The surface this nanobody covers on its target, a cytotoxin from an unclassified Candidatus Omnitrophota bacterium, has two parts: a strand near the N-terminus, and a neighbouring helix that mixes hydrophobic side chains with glutamates.

The target sequence is: MIKRIILADPLKKKLKDKKALPQQVKEKFCWCIERLFENDNRPSLRNKKIQGTENYWEFSITMNYRCVYRKDQDTAFILEIGKHEDVF

The nanobody (VHH) starts as: QVKLQESGGGLVQPGGSLRLSCASSVPVRRLITMGWYRQAPGKQRELVAGIMKDLFTMYADSVKGRFTISRDDAKNTVFLQMNSLTTEDTAVYYCNALTLRGNEITRYWGQGTQVTVSS

In silico complex, binder last:
């Protein structure tokens, strides 16, 4: 079960920037974090392991935006939020 | 450290109403989200309603139209108005909040308040 969630510095800066991400994406990301704490048993998060990696995971925030994180024991390190075609 | 204190639970008949309150020891506008979860005996805890500092709200499908979450920044309090209650709403209701401190998101829980809907 995830007990700690840590934002990478570039992502924290991106979330504070008024123009880097749509406001709706930022709001839905926060609800995704709620679900990540609840051990992802909820269908709407639908996180999946990134094929070919050991500890990297992703979930969709919206139809167009995904979040990539690395899981290490009980800690999730949130690395990036971006459009599917631009980042992932 | 954020402390959350729930109040307003109790016994109510089906079709009745209750209003839950959750007081925060810090200004609620400093919290990313506040919300309510519930857990009935033998069931998994589930999200009931949530509210962000920008007043965006979210509800479980089972409570839409019957429950309303709101916040009062002056009182550092979040409320859950529960109308048209049924026995399926019987549970312990927990207030929760998320904060960002440095780069870490931290989650806080209240102690819970019992809501019982019974004839």

Every structure and binding outcome here is a prediction, with no measurement behind it. Residues are numbered sequentially along each chain, not by an antibody scheme.

At the start, the binder's CDR3 runs along the target strand, with backbone hydrogen bonds from Asn103 and Ile105 to target Leu7 and Ile5. CDR1 and CDR2 gather around target Glu27, Cys30 and Trp31, while CDR3 and the framework meet Glu34, Phe37 and Glu38 farther along the helix. Each candidate makes changes to the best binder so far, called the reference, and is compared with it.

Is the p.Phe56His/p.Leu98Ile candidate predicted to bind better than the reference, worse, or the same? Worse. In CDR2, Phe56 rests against target Glu27 and Trp31, whereas the smaller, more polar histidine finds no lasting partner. In CDR3, Ile98 keeps leucine's contact with target Glu34 but loses Phe37. Either loss could matter, and the starting design remains the reference.

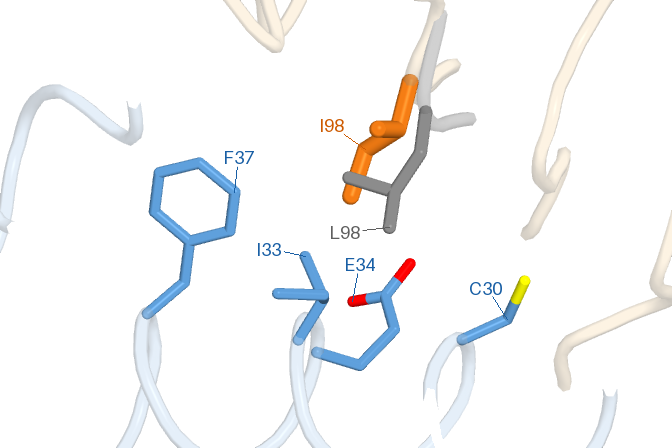
The p.Leu98Ile change beside target Cys30, Ile33, Glu34 and Phe37, with the old side chain gray, the new one orange and target residues blue. Only one of the repeated predictions is pictured each time, with dashes for its possible hydrogen bonds; the text counts only contacts that most of the models share.

Does p.Met52Ser/p.Glu104Val impair predicted binding? No, it improves it. Met52 in CDR2 spans target Glu27, Cys30 and Trp31, while serine touches only Trp31. In CDR3, position 104 trades contact with target Ile6 for Arg4. Valine's preference for strands may steady the loop, or serine may ease crowding, but their effects cannot be separated. Both changes enter the reference.

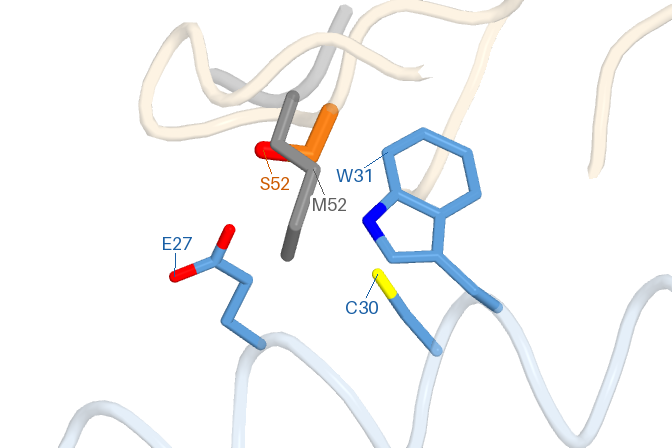
The p.Met52Ser change beside target Glu27, Cys30 and Trp31.

If we make p.Asn103His, do we lose predicted affinity? Yes, it falls. Histidine keeps the backbone pairing with target Leu7 and a hydrogen bond to Asp9, but gives up asparagine's additional bond to the Leu7 backbone and its bond to Lys12. The compact amide seems to fit these polar partners better than a ring does.

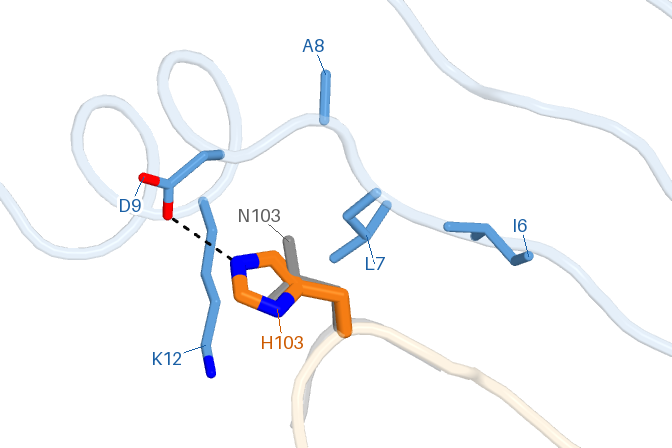
The p.Asn103His change among target Leu7, Asp9 and Lys12.

Consider p.Leu100Phe/p.Ile105Val: does modelled binding drop? Yes, sharply. Binder Leu100 only grazes target Leu7 and Lys12, but Ile105 nestles among Ile5, Leu7, Ile33 and Phe37, where the target's strand and helix meet. The candidate cannot be placed reliably, so its contacts are unknown. Valine may underfill that hydrophobic site, or phenylalanine may crowd the loop.

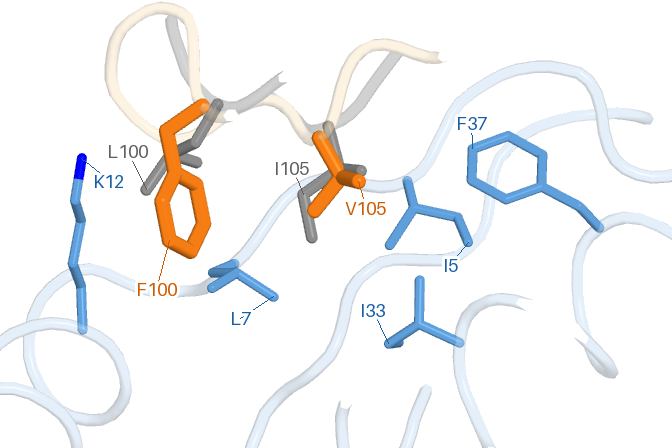
The p.Leu100Phe/p.Ile105Val changes with target Ile5, Leu7, Lys12, Ile33 and Phe37.

How would p.Ser52Gly/p.Ile105Thr alter the binder's predicted engagement? It weakens it greatly. The nanobody sits differently: position 52 leaves target Trp31 and merely brushes target Tyr56, while Thr105 lies against target Gln51, away from the N-terminal strand. A polar hydroxyl plausibly suits isoleucine's greasy site poorly, though the glycine may share the blame.

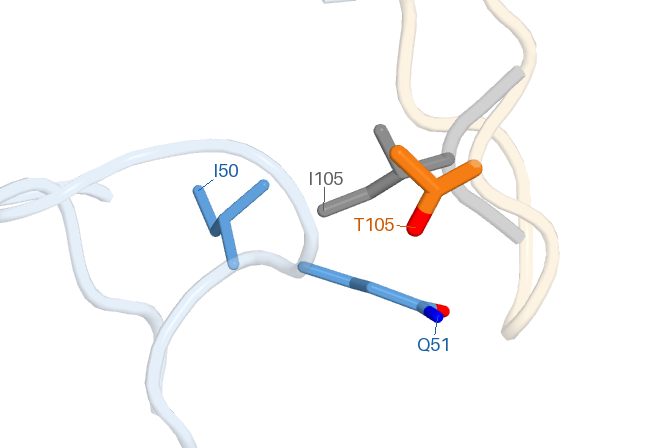
The p.Ile105Thr change near target Ile50 and Gln51, with the old binder laid onto the new pose.

Is p.Asn96Phe/p.Leu98Arg expected to bind worse? Yes, far worse. Phe96 presses against target Glu34, which asparagine hardly reaches, and Arg98 forms a salt bridge to it while retaining contact with Phe37. However, binder Thr33 loses its hydrogen bond to Glu34, Arg45 its salt bridge to target Glu38, and Ser52 its contact with target Trp31. The added bulk seems to unsettle the surrounding interface.

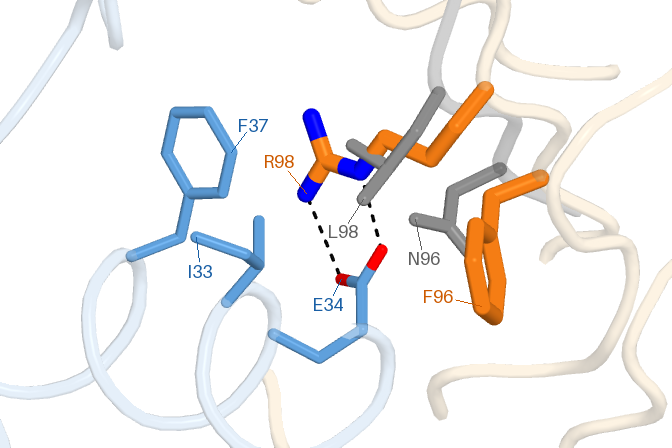
The p.Asn96Phe/p.Leu98Arg changes facing target Ile33, Glu34 and Phe37.

Is p.Leu100Ile/p.Arg107Gly better, worse, or the same for predicted binding? Worse. Position 100 stays at the fringe of the interface with either side chain. Arg107, though, lies across target Phe37 and pairs with Glu38, whereas glycine only skims target Lys3 and Phe37. Binder Arg45 also loses its bridge to Glu38, so lost charge pairing is a likely cost.

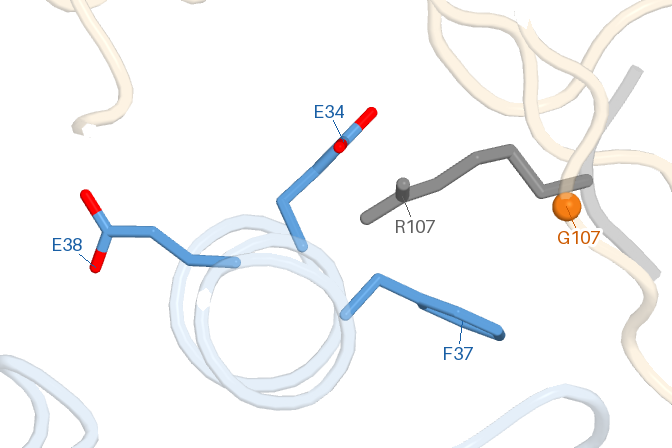
The p.Arg107Gly change beside target Glu34, Phe37 and Glu38.

Does p.Leu55Gly/p.Met58Asn impair computed binding? No, binding improves. Neither leucine nor glycine at 55 holds a steady target contact, and Asn58 leans on target Trp31 as methionine does. The contacts do not explain the gain, although glycine might help CDR2 turn. Both changes are carried forward.

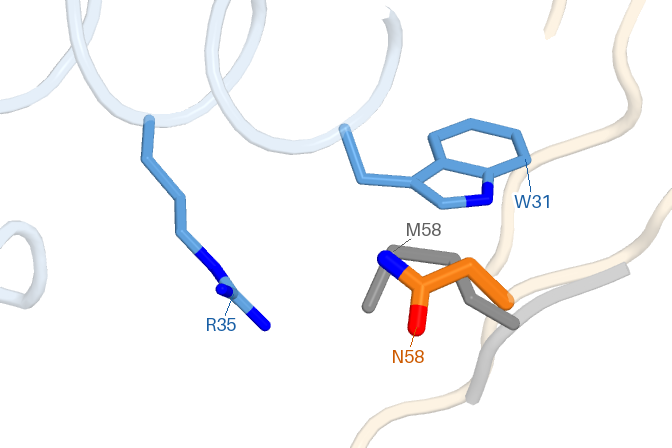
The p.Met58Asn change near target Trp31 and Arg35.

If we make p.Leu98Tyr, does predicted affinity fall? Yes, steeply. Tyrosine adds target Ile33 to leucine's contacts with Glu34 and Phe37. Yet binder Thr33 loses its hold on target Trp31 and Glu34, and binder Gln44 loses a hydrogen bond to the backbone of target Asn41. The large ring probably gains its extra contact by displacing other parts of the binder.

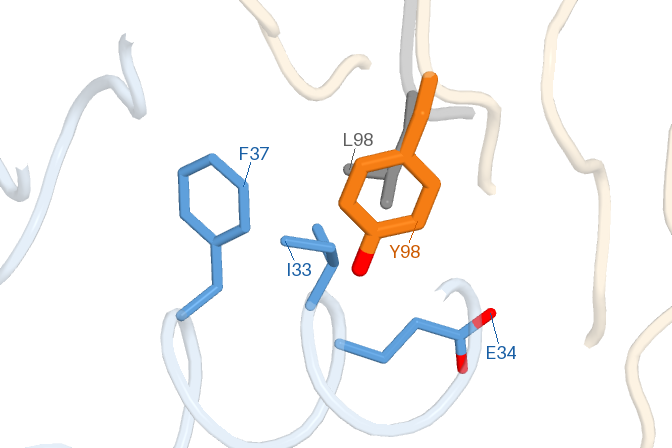
The p.Leu98Tyr change against target Ile33, Glu34 and Phe37.

Take p.Ile32Phe: does modelled binding drop? No, it climbs. Ile32 in CDR1 scarcely reaches target Cys30, while phenylalanine settles against Phe29, Cys30 and Ile33. The ring appears to cover hydrophobic helix surface that isoleucine leaves unused, without costing contacts elsewhere. This change joins the reference.

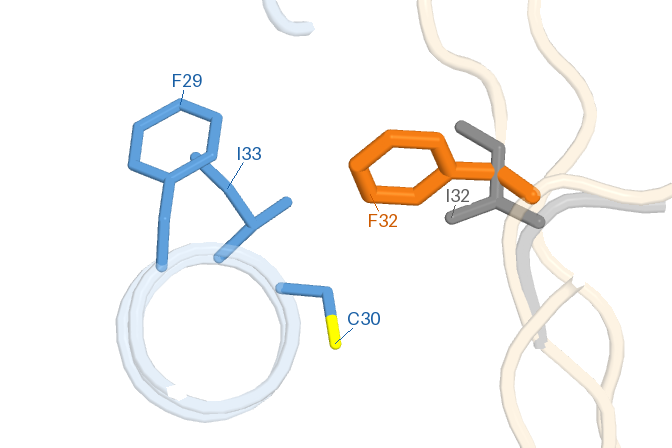
The p.Ile32Phe change beside target Phe29, Cys30 and Ile33.

What would p.Ile51Tyr/p.Leu98Phe do to predicted engagement? It weakens it. Position 51 remains only marginally in touch with target Trp31. Phe98 meets target Glu34 and Phe37 as leucine does, and binder Tyr37 gains packing against Glu34, but binder Thr33 again loses its hydrogen bond there. That echoes arginine and tyrosine at 98 and suggests limited room.

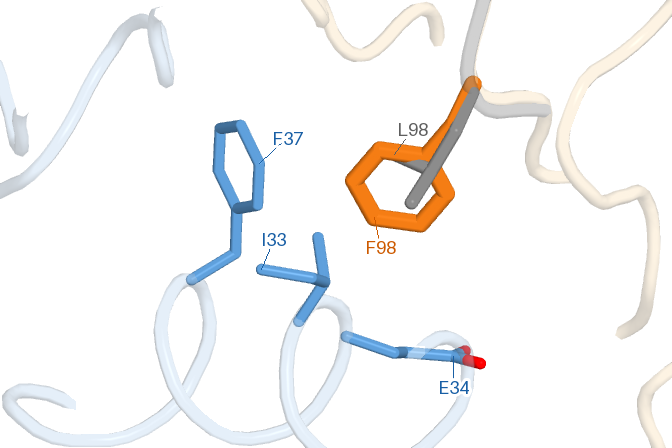
The p.Leu98Phe change facing target Ile33, Glu34 and Phe37.

Is p.Ile51Pro/p.Arg107Gln predicted to bind worse? Yes, much worse. No dependable arrangement of the complex emerges. In the reference, Ile51 just brushes target Trp31, while Arg107 lies on target Phe37, hydrogen bonds to its backbone and pairs with Glu38. Neutral glutamine cannot supply that salt bridge, and proline may distort the backbone at the start of CDR2.

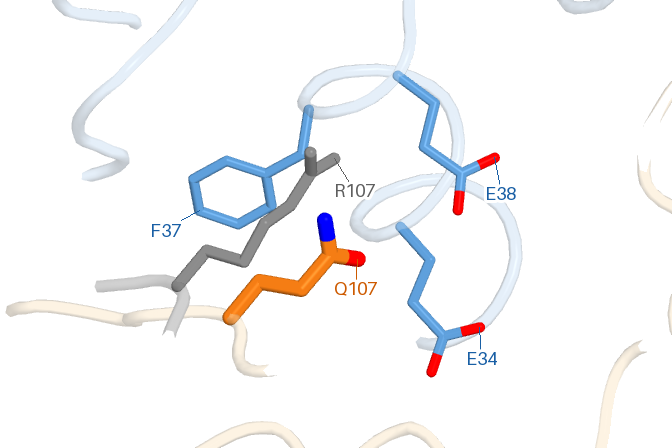
The p.Arg107Gln change with target Glu34, Phe37 and Glu38.

Does p.Gly50Trp/p.Phe56Trp come out better, worse, or level in computed binding? Far worse. Trp56 keeps contact with target Glu27, adds a hydrogen bond to it and reaches Gln23. Trp50 covers target Cys30, Trp31 and Glu34, where glycine makes almost no contact. Meanwhile binder Thr33, Ser52 and Asn58 all part from Trp31, suggesting that the new bulk wedges them away.

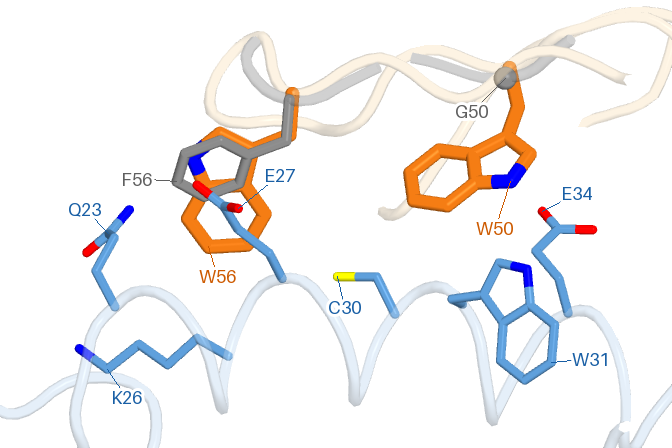
The p.Gly50Trp/p.Phe56Trp changes along target Gln23, Glu27, Cys30, Trp31 and Glu34.

Does p.Ile51Lys/p.Leu98Met impair predicted binding? Yes, severely. Methionine keeps target Glu34 and Phe37 and adds Ile33, while Lys51, like isoleucine, only grazes target Trp31. These contacts do not account for the fall. Position 51 usually faces into a nanobody's core, where a charge could be costly, but neither change is tested alone.

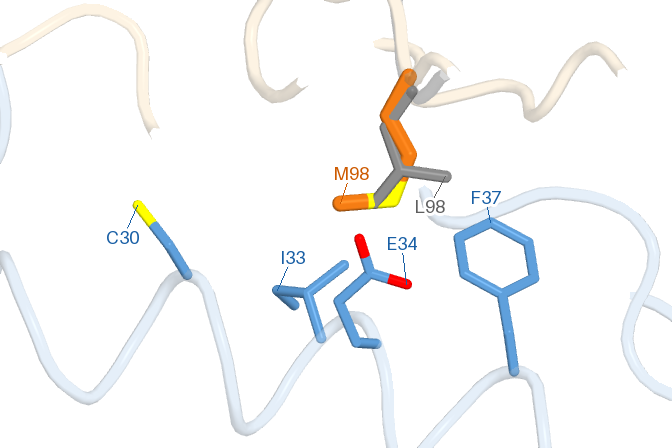
The p.Leu98Met change near target Cys30, Ile33, Glu34 and Phe37.

If we make p.Phe32Tyr/p.Val104Glu, do we lose predicted affinity? No, it stays about the same. Tyr32 retains target Cys30 but lets go of Phe29 and Ile33. Glu104 keeps valine's contact with target Ile6 and turns the one with Arg4 into a salt bridge. A loss and a gain may cancel, and the reference keeps Phe32 and Val104.

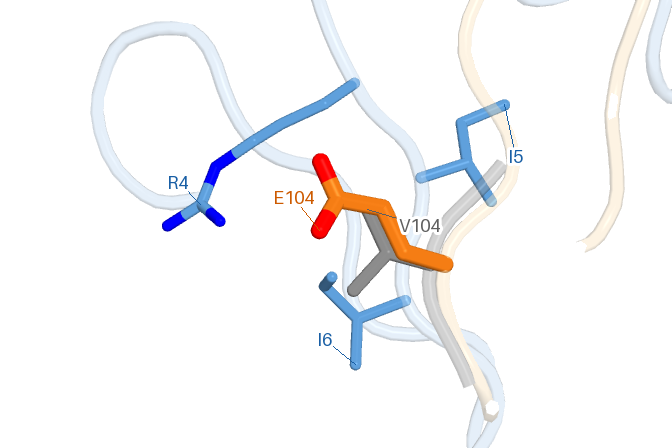
The p.Val104Glu change beside target Arg4, Ile5 and Ile6.

Consider p.Thr57Pro/p.Asn58Ser: does modelled binding drop? Yes, it does. Proline loses threonine's faint contacts with target Glu27 and Trp31. Ser58 still touches Trp31, but binder Ser52 no longer does. Proline's rigid backbone may reshape CDR2, though the shorter side chain at 58 could also contribute.

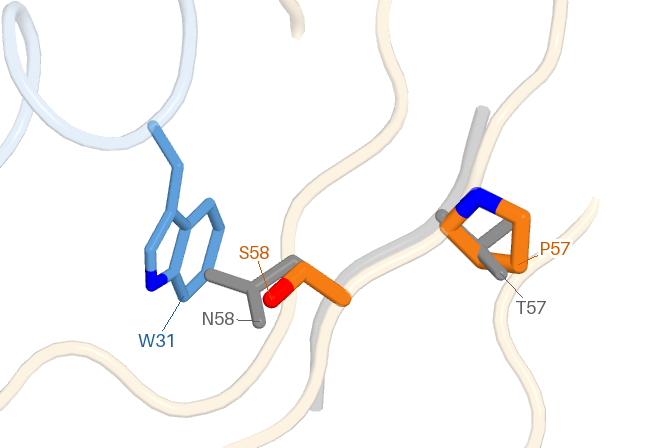
The p.Thr57Pro/p.Asn58Ser changes next to target Trp31.

How would p.Gly102Trp/p.Asn103Lys affect predicted engagement? It weakens it substantially. Trp102 preserves the backbone hydrogen bond to target Lys12 and adds nothing for its size. Lys103 keeps the backbone pairing with target Leu7, touches Ile6 and forms a salt bridge with Asp9, but loses asparagine's other bonds to Leu7 and Lys12, as histidine does. Losing glycine's flexibility in the turn may compound the problem.

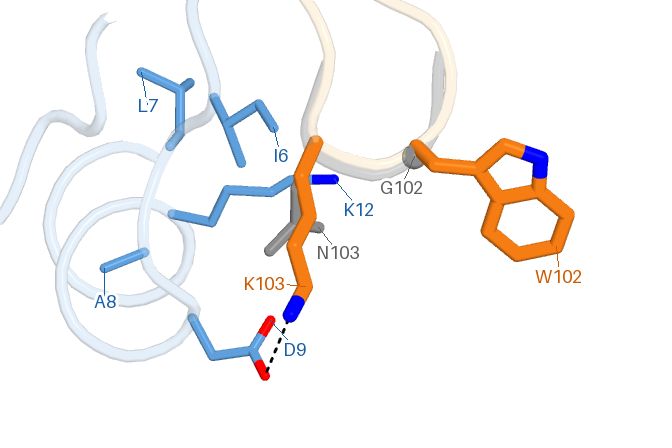
The p.Gly102Trp/p.Asn103Lys changes among target Ile6, Leu7, Asp9 and Lys12.

Is p.Phe56Tyr expected to bind worse? No, about equally. The ring still rests on target Glu27 and now also touches and hydrogen bonds to Gln23, while binder Val104 slips off target Ile6. The new bond may be worth little more than the bonds to water it replaces. Phe56 stays in the reference.

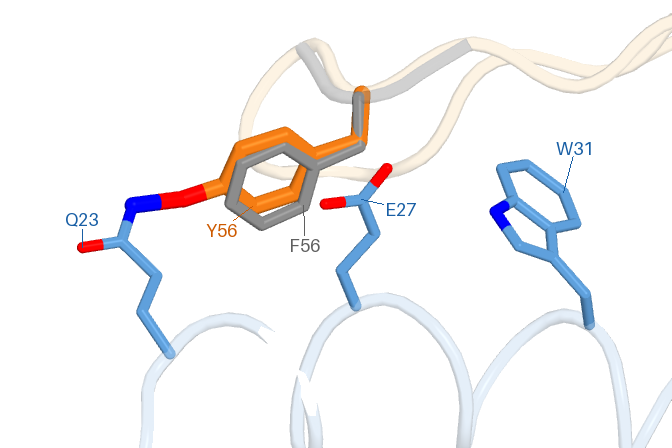
The p.Phe56Tyr change beside target Gln23, Glu27 and Trp31.

Is p.Gly50His/p.Ile51Met predicted to bind better, worse, or the same? Far worse. Unlike glycine, His50 presses against target Cys30, Trp31 and Glu34 and hydrogen bonds to Glu34, while Met51 loses isoleucine's glancing contact with Trp31. Framework Tyr37 and Leu47 gain contacts, but binder Thr33 and Ser52 leave Trp31, and Phe32 leaves target Ile33. As with tryptophan, filling position 50 seems to push its neighbours off the helix.

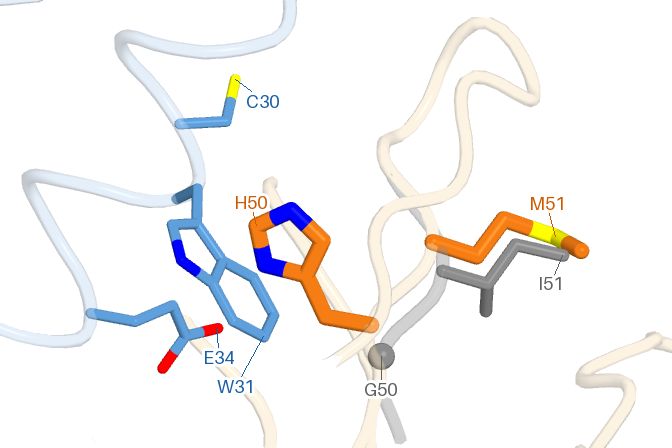
The p.Gly50His/p.Ile51Met changes facing target Cys30, Trp31 and Glu34.

The best design overall carries p.Ile32Phe/p.Met52Ser/p.Leu55Gly/p.Met58Asn/p.Glu104Val. It is predicted to bind far better than the starting nanobody, and its interface is modelled with confidence.

Its sequence is: QVKLQESGGGLVQPGGSLRLSCASSVPVRRLFTMGWYRQAPGKQRELVAGISKDGFTNYADSVKGRFTISRDDAKNTVFLQMNSLTTEDTAVYYCNALTLRGNVITRYWGQGTQVTVSS

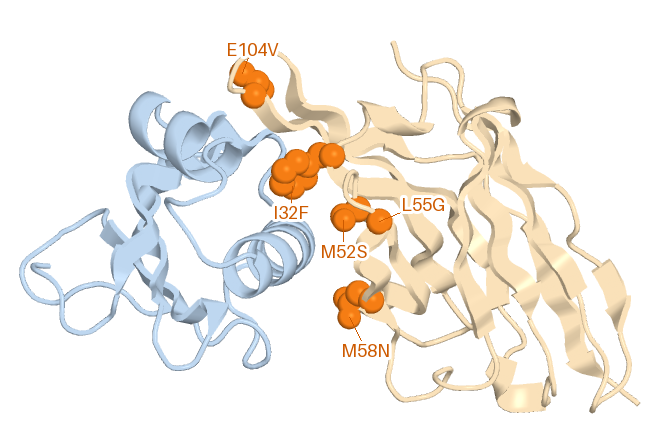
The whole final complex, with the target pale blue, the binder pale orange and side chains that differ from the start as orange spheres.

Along the target strand, the predictions favor a CDR3 that pairs backbone to backbone with Ile5 and Leu7. Binder Asn103 supplies a compact amide for target Leu7, Asp9 and Lys12, and Ile105 fills the hydrophobic site between strand and helix. Smaller residues at 105 fare badly, though always alongside another change. Position 104 appears more tolerant.

On the helix, the predictions favor a hydrophobic ring at binder position 32, the only gain traced to a single change. They also favor leucine at 98 against target Glu34 and Phe37, a hydrogen bond from binder Thr33 to Glu34, and arginines at 45 and 107 to meet target Glu38. Around target Trp31, the preferred binder residues are small, namely Gly50, Ser52 and Asn58, while either phenylalanine or tyrosine serves at 56.

The predictions argue against extra bulk at 50 or 98, removing the charge at 107 and, less certainly, replacing Ile51 or putting proline in CDR2. A larger side chain seems to help on this target where it covers free hydrophobic surface and leaves its neighbours' contacts intact.